User: The target is a phosphotyrosine protein phosphatase I domain-containing protein from the unclassified Parcubacteria group.

Target sequence: MEPRIILFVCNGNIHRSVVAEVRCRQALIELGLGESYIVISRGVQGSIDGSDPTKHRNLQDYPVWTEVKLSLDDLGIDISGVNRTPITLGDVESADTIIVMSTDVLNGSKDIGDECLRVQFLQFFHKMHLFLELENSKEGIDDCGETGRQPKYREVNEQICRVIDHNIQTIIAWCDT

Starting minibinder sequence: MTYEEQVEEEIELLEEYAERYGVDVEPLKRKLRAAYEAYDATRDEDGEDYDEDAYFNFNDVAFDIRDFRKALRASE

Predicted starting complex, target first:
């Protein structure tokens, strides 16, 4: 039987969705399900117009990286080799569930307009969930950005990991529908 | 795509589900149009200012529709 595909999405695919991807994969492995699931992550940024992904820095290029990495190391998460990847129709079609880190990535905002998932992929909205729906919330995970401070990054990293750890069975159940 | 166009596409998709599953979607269509119109009325011309409660309500209706469609698909 082919593995189910869990797809995490944020704006840039440099932080939030990558942390979620790595932690979700770890949690599945700890349950003995590592071969039953493929976990991937993508970003909406650059997904329509093919804008050059190298115009946006990866997280390791941010001034706060060495401090942020300490938070990730404490959590056992290694994202140092990550290259941001814009989402494609093929990614959406192949995914069994799509977990979206924030409301602007899903539904749009002044900054994310037509690149948001609901506009691009309306017919697949039935398999899309906001990440914090796992906690009965319709809020998003904060985007720390280049100006974010290390304590905020640590807070967000810990939040993502905690939510996944507490709700891994719900994530699994989302793949079946 | 404008929000108005997006709403019309969502309504068309609801109508496809109504046909496929034999269900009444008119209440959801009315709810979606009403939520969109309420949200749209609060936006400035550039879309940079709007009523956040109206925005969240519009998004809540979209999630209700998602859940409705998801439940119908699960019944197959």
């Amino acid at each position: 039987m082919e593995p189910r595909i869990i797809l995490f999405v944020c704006n840039g695919n440099i932080h939030r969705s990558v942390v979620a991807e790595v932690r979700c994969r770890q949690a599945l492995i700890e349950l003995g399900l590592g071969e039953s699931y493929i976990v991937i992550s993508r970003g909406v940024q650059g997904s329509i117009d093919g804008s050059d992904p190298t115009k946006h820095r990866n997280l390791q290029d941010y001034p706060v990286w060495t401090e942020v990495k300490l938070s990730l190391d404490d959590l056992g998460i290694d994202i140092s080799g990550v290259n941001r990847t814009p989402i494609t129709l093929g990614d959406v079609e192949s995914a069994d569930t799509i977990i979206v880190m924030s409301t602007d990535v899903l539904n749009g905002s002044k900054d994310i307009g037509d690149e948001c998932l609901r506009v691009q992929f309306l017919q697949f909205f039935h398999k899309m969930h906001l990440f914090l729906e796992l906690e009965n919330s319709k809020e998003g995970i904060d985007d720390c950005g280049e100006t974010g401070r290390q304590p905020k990054y640590r807070e967000v990293n810990e939040q993502i990991c905690r939510v996944i750890d507490h709700n891994i069975q719900t994530i699994i159940a989302w793949c079946d529908t | 795509m404008t929000y108005e166009e997006q709403v019309e596409e969502e309504i068309e998709l609801l109508e496809e589900y109504a046909e496929r599953y034999g269900v009444d979607v008119e209440p959801l269509k009315r709810k979606l149009r009403a939520a969109y119109e309420a949200y749209d009325a609060t936006r400035d011309e550039d879309g940079e200012d709007y009523d956040e409660d109206a925005y969240f309500n519009f998004n809540d209706v979209a999630f209700d529709i998602r859940d409705f469609r998801k439940a119908l698909r699960a019944s197959e």

Model: All structures and binding outcomes here are computed predictions, with no affinity measurements behind them.

User: The first trial gives the binder tyrosine in place of Glu48, leucine in place of Phe63 and lysine in place of Arg66. What happens?

Model: It comes out far behind the starting design in the prediction, with no reliable binding arrangement. Originally, loop residue Glu48 only grazes the target's Lys110. On the binder's third helix, Phe63 rests against the target's Leu106, Phe125, Leu130 and Lys138. Nearby, Arg66 lies against Phe125 and His126, hydrogen-bonds to the Met128 backbone and forms a salt bridge with Glu133. The replacements come together, so none can be blamed individually.

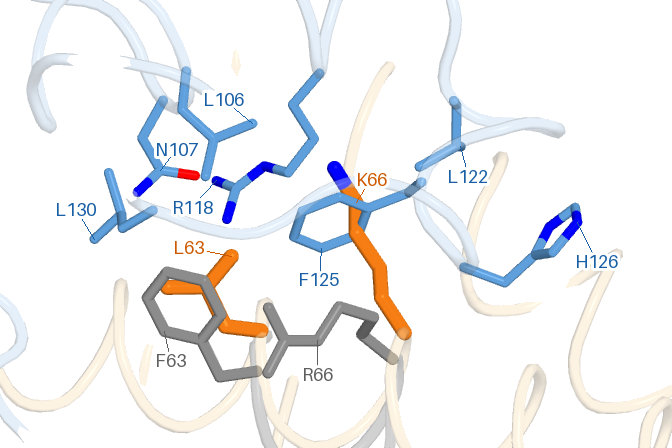
Leucine at 63 and lysine at 66, overlaid on the earlier pose near Leu106, Phe125 and His126, with old side chains gray, new ones orange and target residues blue. The close-ups each come from a single predicted structure, whose polar contacts are dashed; a bond that most other predictions lack is treated as absent in the text.

User: What about valine in place of Glu10?

Model: Predicted affinity is much lower. Glu10, on the first helix, leans on Leu122 in a target loop, and the valine variant finds no dependable pose. Though hydrophobic, valine may be too short for that contact, and its branching near the backbone suits helices poorly.

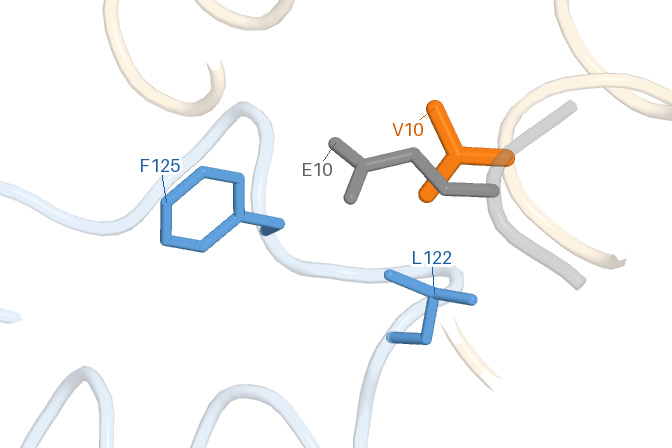
Valine in place of Glu10, beside the target's Leu122 and Phe125.

User: And tyrosine in place of Arg66?

Model: This is expected to be a far weaker binder, and its placement becomes uncertain. Tyrosine offers a ring for packing but no positive charge, so it probably cannot reproduce arginine's links to both the target's Glu133 and the Met128 backbone.

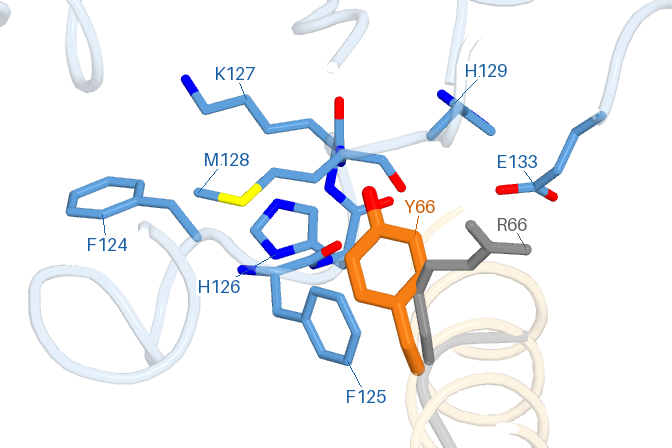
Tyrosine in place of Arg66, overlaid on the earlier pose near Phe125, Met128 and Glu133.

User: How does arginine in place of Lys70 fare?

Model: It comes out ahead in the prediction and becomes the running best. Lys70, on the third helix, hydrogen-bonds to the target's His126 backbone and to Thr177, which it also rests against. Arginine keeps the hydrogen bonds, adds one to His129 and shifts its packing to His126. Its broad, flat tip seems better able to span these polar partners.

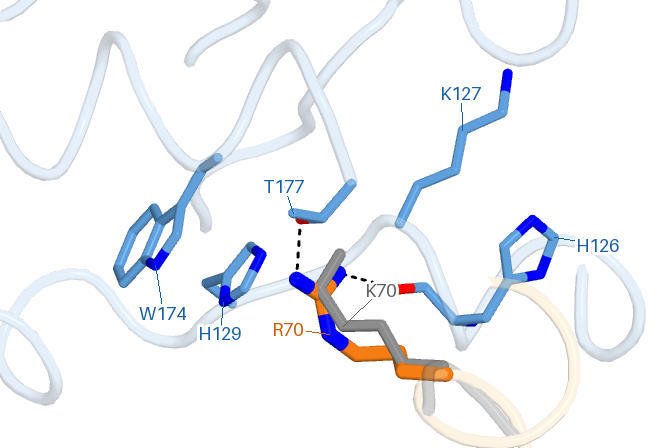
Arginine in place of Lys70, with the target's His126, His129 and Thr177.

User: With Arg70 carried forward, what about asparagine in place of Met1 and tyrosine in place of Arg73?

Model: The pair is expected to hurt badly, and no trustworthy pose emerges. In the running best, Met1 touches the target's Val119 and hydrogen-bonds through its backbone to Asp114. Arg73, late in the third helix, packs and hydrogen-bonds with His126. Disturbing either site could be responsible.

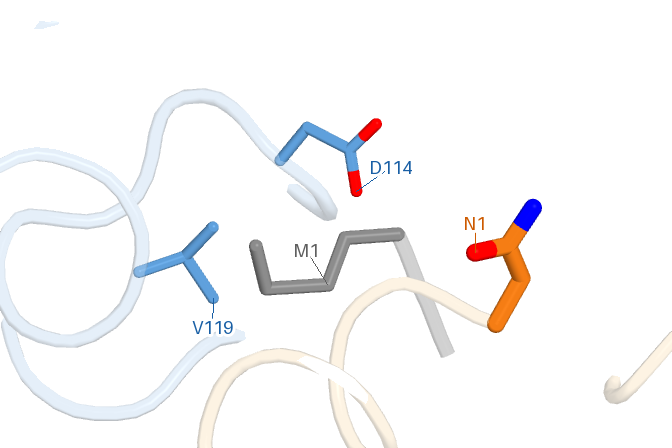
Asparagine in place of Met1, near the target's Asp114 and Val119.

User: What does tryptophan in place of Phe63 do?

Model: Predicted affinity falls far below that of the running best. Tryptophan keeps phenylalanine's contacts with the target's Leu106, Phe125 and Lys138 and also reaches Leu130, while the binder's Arg69 gains a hydrogen bond to the Leu122 backbone. These contacts do not explain the drop, though the larger ring may fit awkwardly.

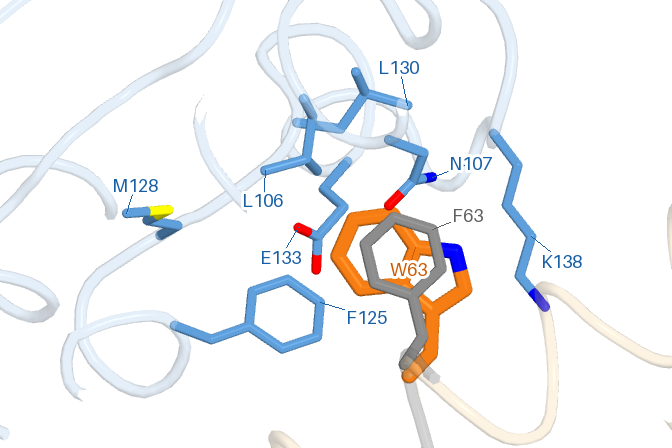
Tryptophan in place of Phe63, among the target's Leu106, Phe125, Leu130 and Lys138.

User: Suppose the binder has isoleucine in place of Glu10, isoleucine in place of Phe63 and tyrosine in place of Arg73?

Model: That variant lands far behind in the prediction, without a settled pose. In the running best, Glu10 forms a salt bridge with the target's Arg118 besides touching Leu122, and isoleucine cannot supply that charge. The ring at 63 and Arg73's grip on His126 are lost too, so the cause is unresolved.

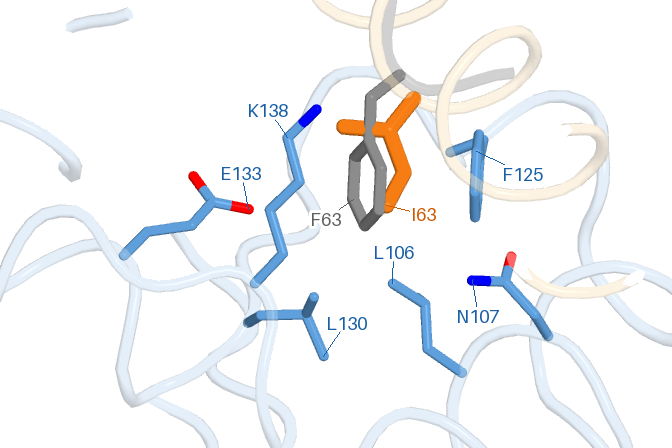
Isoleucine in place of Phe63, near the target's Leu106, Phe125 and Leu130.

User: And histidine in place of Phe63, alone?

Model: A much weaker binder is expected, with no convincing arrangement on the target. Histidine is smaller and more polar, probably a poor partner for the target's Leu106 and Phe125. Taken with the tryptophan result, this suggests that being aromatic is not enough here.

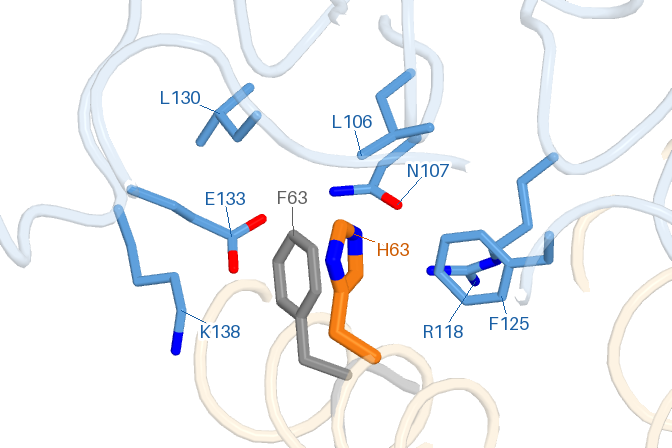
Histidine in place of Phe63, overlaid on the earlier pose near Leu106 and Phe125.

User: What about glutamine in place of Arg66?

Model: It is expected to hurt greatly, leaving the docking uncertain. Glutamine can hydrogen-bond, but it is shorter and, like tyrosine, neutral. Arginine's reach and its charge pairing with the target's Glu133 plausibly both matter.

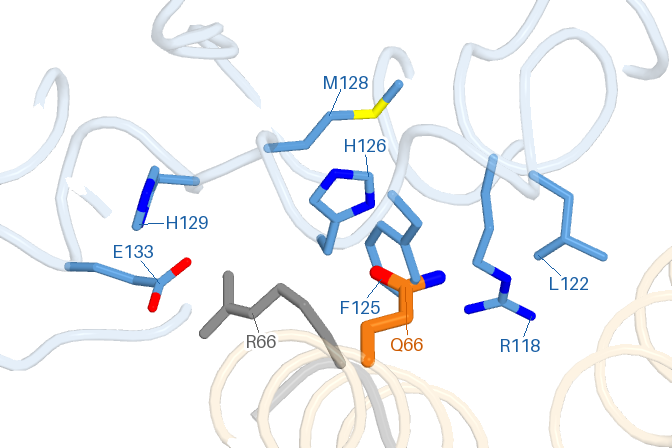
Glutamine in place of Arg66, overlaid on the earlier pose near His126, Met128 and Glu133.

User: How about leucine in place of Tyr55, phenylalanine in place of Arg69 and tryptophan in place of Arg73?

Model: Predicted affinity is far lower, and the complex has no reliable pose. Among these third-helix residues, Tyr55 hydrogen-bonds to the target's Gly108 backbone, Arg69 just brushes Leu122, and Arg73 holds His126. Leucine cannot make that hydrogen bond, and bulky rings may sit poorly by the target loop, but the effects cannot be separated.

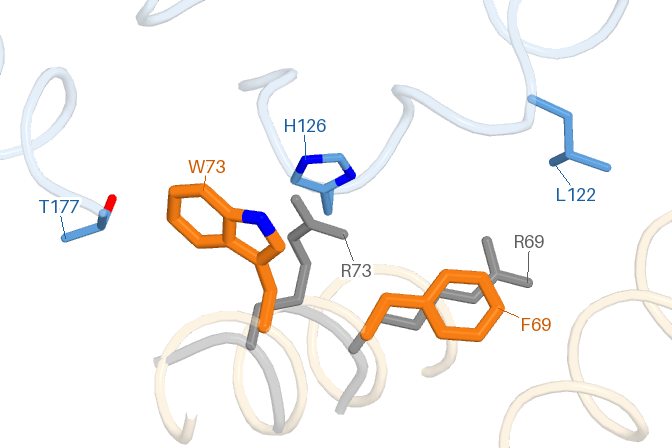
Phenylalanine at 69 and tryptophan at 73, near the target's Leu122, His126 and Thr177.

User: What comes of lysine in place of Tyr55, arginine in place of Phe63 and methionine in place of Arg66?

Model: The prediction puts it far behind and cannot place it with confidence. The combination alters the contact with the target's Gly108, brings a charge to the hydrophobic patch around Leu106 and removes the one that paired with Glu133. Any of these might contribute.

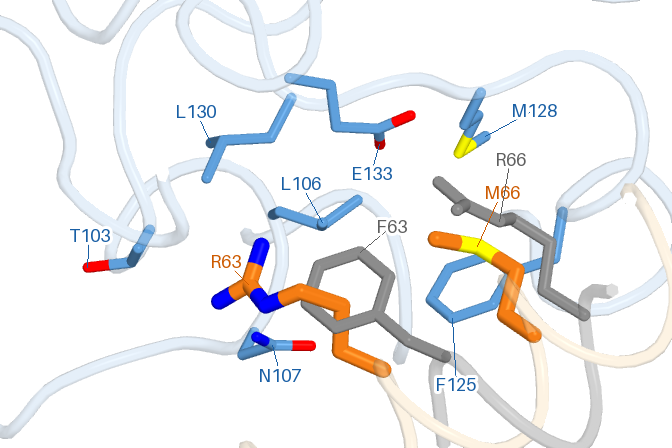
Arginine at 63 and methionine at 66, near the target's Leu106, Phe125 and Glu133.

User: And arginine in place of Glu10 with lysine in place of Leu13?

Model: Together they are expected to make a far weaker binder, with no clear binding position. Arginine puts a like charge where Glu10 paired with the target's Arg118. Lysine brings a charged tip to where Leu13, on the first helix, packs against Leu122 and Gln123. Repulsion and poorer packing are both possible causes.

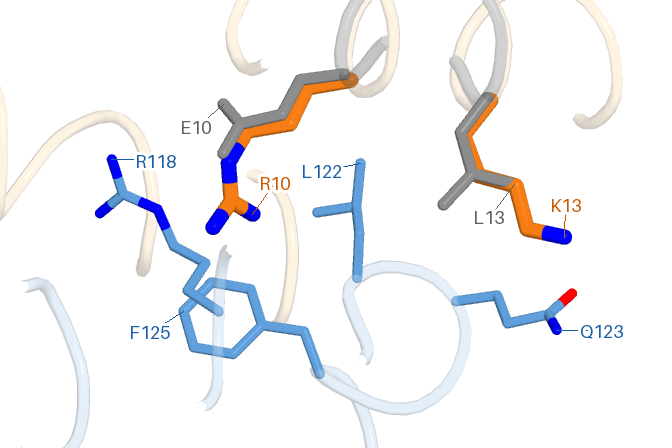
Arginine at 10 and lysine at 13, overlaid on the earlier pose near Arg118, Leu122 and Gln123.

User: What about isoleucine in place of Leu13, phenylalanine in place of Tyr55 and phenylalanine in place of Ala62?

Model: This comes out far ahead in the prediction, and all three replacements enter the running best. Ile13 keeps the contacts with the target's Leu122 and Gln123. Phe55 gives up the hydrogen bond to Gly108 and only skims it and Asn107. On the third helix, Phe62 retains alanine's contacts with Arg118 and Phe125 and extends to Leu122. The binder's Gln6 also gains packing and a hydrogen bond with Arg118, and its Glu9 meets Leu122. Fuller packing around Leu122 is a plausible explanation, though no replacement is tested alone.

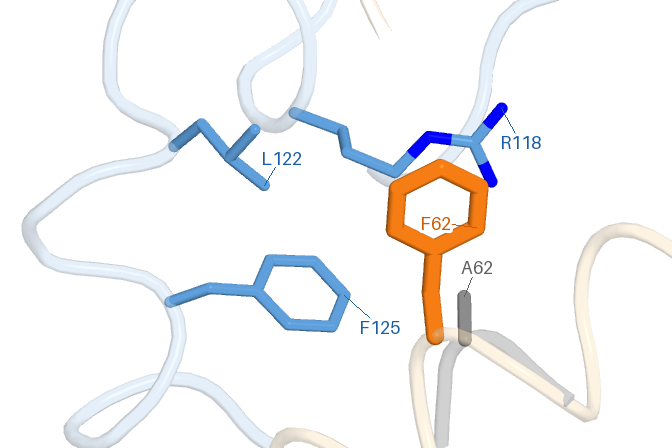
Phenylalanine in place of Ala62, with the target's Arg118, Leu122 and Phe125.

User: From there, what does glutamate in place of Tyr17 do?

Model: Predicted affinity is lower. Tyr17, on the first helix, lightly touches the target's His126, whereas glutamate makes no lasting contact. The binder's Arg69 also trades its hydrogen bonds with the Leu122 and Gln123 backbones for packing against His126. Tyrosine may support this edge of the interface, but the contacts leave the cause unclear.

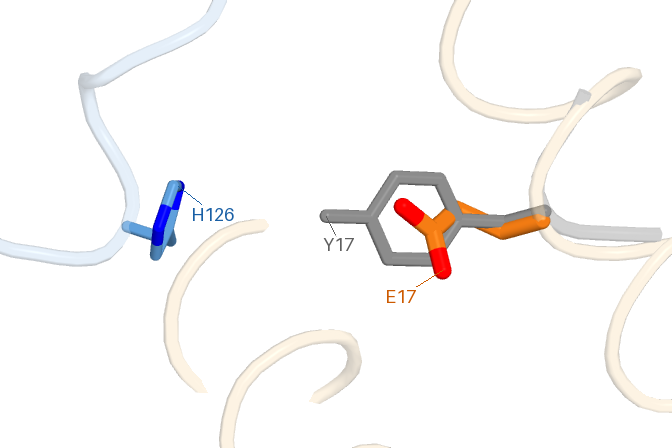
Glutamate in place of Tyr17, near the target's His126.

User: And methionine in place of Glu10 with glutamine in place of Arg69?

Model: The pair is expected to help, and joins the running best. Met10 keeps the contact with the target's Leu122, which the binder's Gln6 now touches too. Unlike valine, methionine is long and unbranched, which may suit this spot. Gln69 rests against His126 and drops arginine's hydrogen bonds to the Leu122 and Gln123 backbones, so those appear dispensable here. Either replacement could account for the gain.

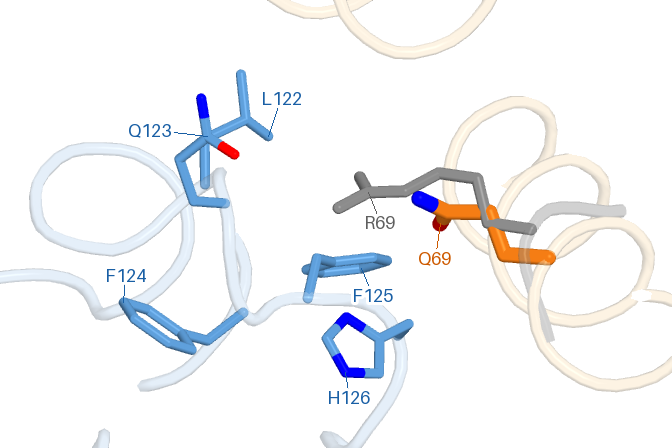
Glutamine in place of Arg69, beside the target's Leu122, Gln123 and His126.

User: What about glutamine in place of Glu48, isoleucine in place of Phe62 and glutamine in place of Arg70?

Model: It is expected to be a weaker binder than the running best. Gln48 loses Glu48's backbone hydrogen bond to the target's Lys110. Ile62 still touches Arg118 and Phe125 but misses Leu122. Gln70 keeps the hydrogen bonds to His129 and the His126 backbone, yet no longer packs against those residues or Thr177. The binder's Gln6 also loses its bond to the Arg118 backbone. Thinner packing may matter, though the blame cannot be divided.

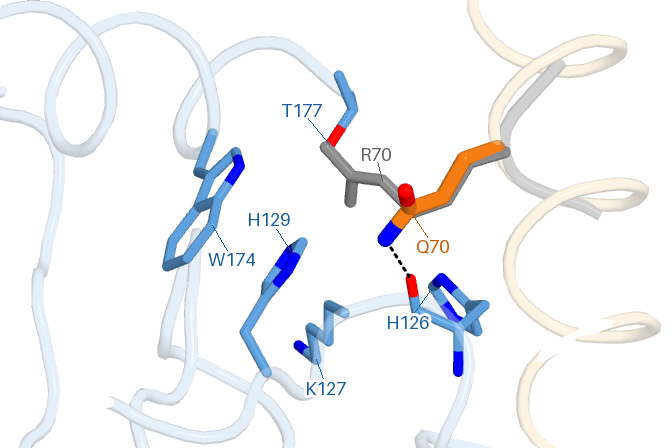
Glutamine in place of Arg70, with the target's His126, His129 and Thr177.

User: And leucine in place of Phe63 with methionine in place of Arg66?

Model: Predicted affinity is much lower. Leu63 keeps the target's Leu130 and Lys138 but loses touch with Leu106 and Glu133. Met66 packs against Leu106, Phe125 and Met128 without arginine's hydrogen bond or salt bridge. The binder's Arg70 takes over those links to Met128 and Glu133 but leaves Thr177. Meanwhile its Asp67 sits near the like-charged Glu133, Asp60 loses its salt bridge to Lys138, and Gln6 slips off Leu122. The rearrangement apparently fails to compensate for the replaced pair.

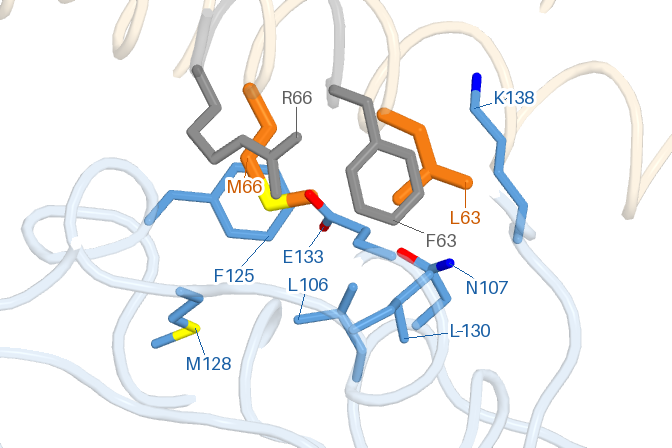
Leucine at 63 and methionine at 66, near the target's Leu106, Met128, Glu133 and Lys138.

User: Which design is best overall, and what does this target want?

Model: The best carries Met10, Ile13, Phe55, Phe62, Gln69 and Arg70. It comes out far ahead of the start in the prediction, with a confidently modelled interface.

Final sequence: MTYEEQVEEMIEILEEYAERYGVDVEPLKRKLRAAYEAYDATRDEDGEDYDEDAFFNFNDVFFDIRDFQRALRASE

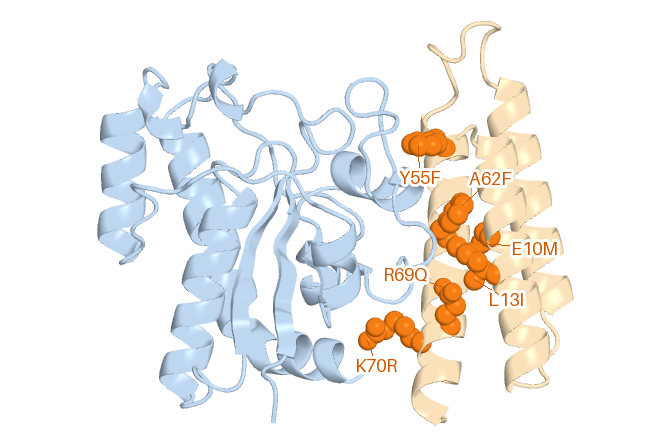
The whole final complex, with the target pale blue, the binder pale orange and side chains that differ from the start as orange spheres.

The predictions favor a third helix with phenylalanine at 63 against the target's Leu106 and Leu130, arginine at 66 linking Glu133 and the Met128 backbone, and arginine at 70 spanning His126, His129 and Thr177. They also favor hydrophobic cover for the target's Leu122 from Met10, Ile13 and Phe62, although these gains come only in combinations. Tyr17 is worth keeping, as is Arg73 against His126, though the latter is never changed alone.

The predictions argue against a bulkier or more polar ring at 63, a neutral side chain at 66, valine at 10 and glutamate at 17. More tentatively, they discourage positive charges at 10 and 13 and aromatic rings at 73.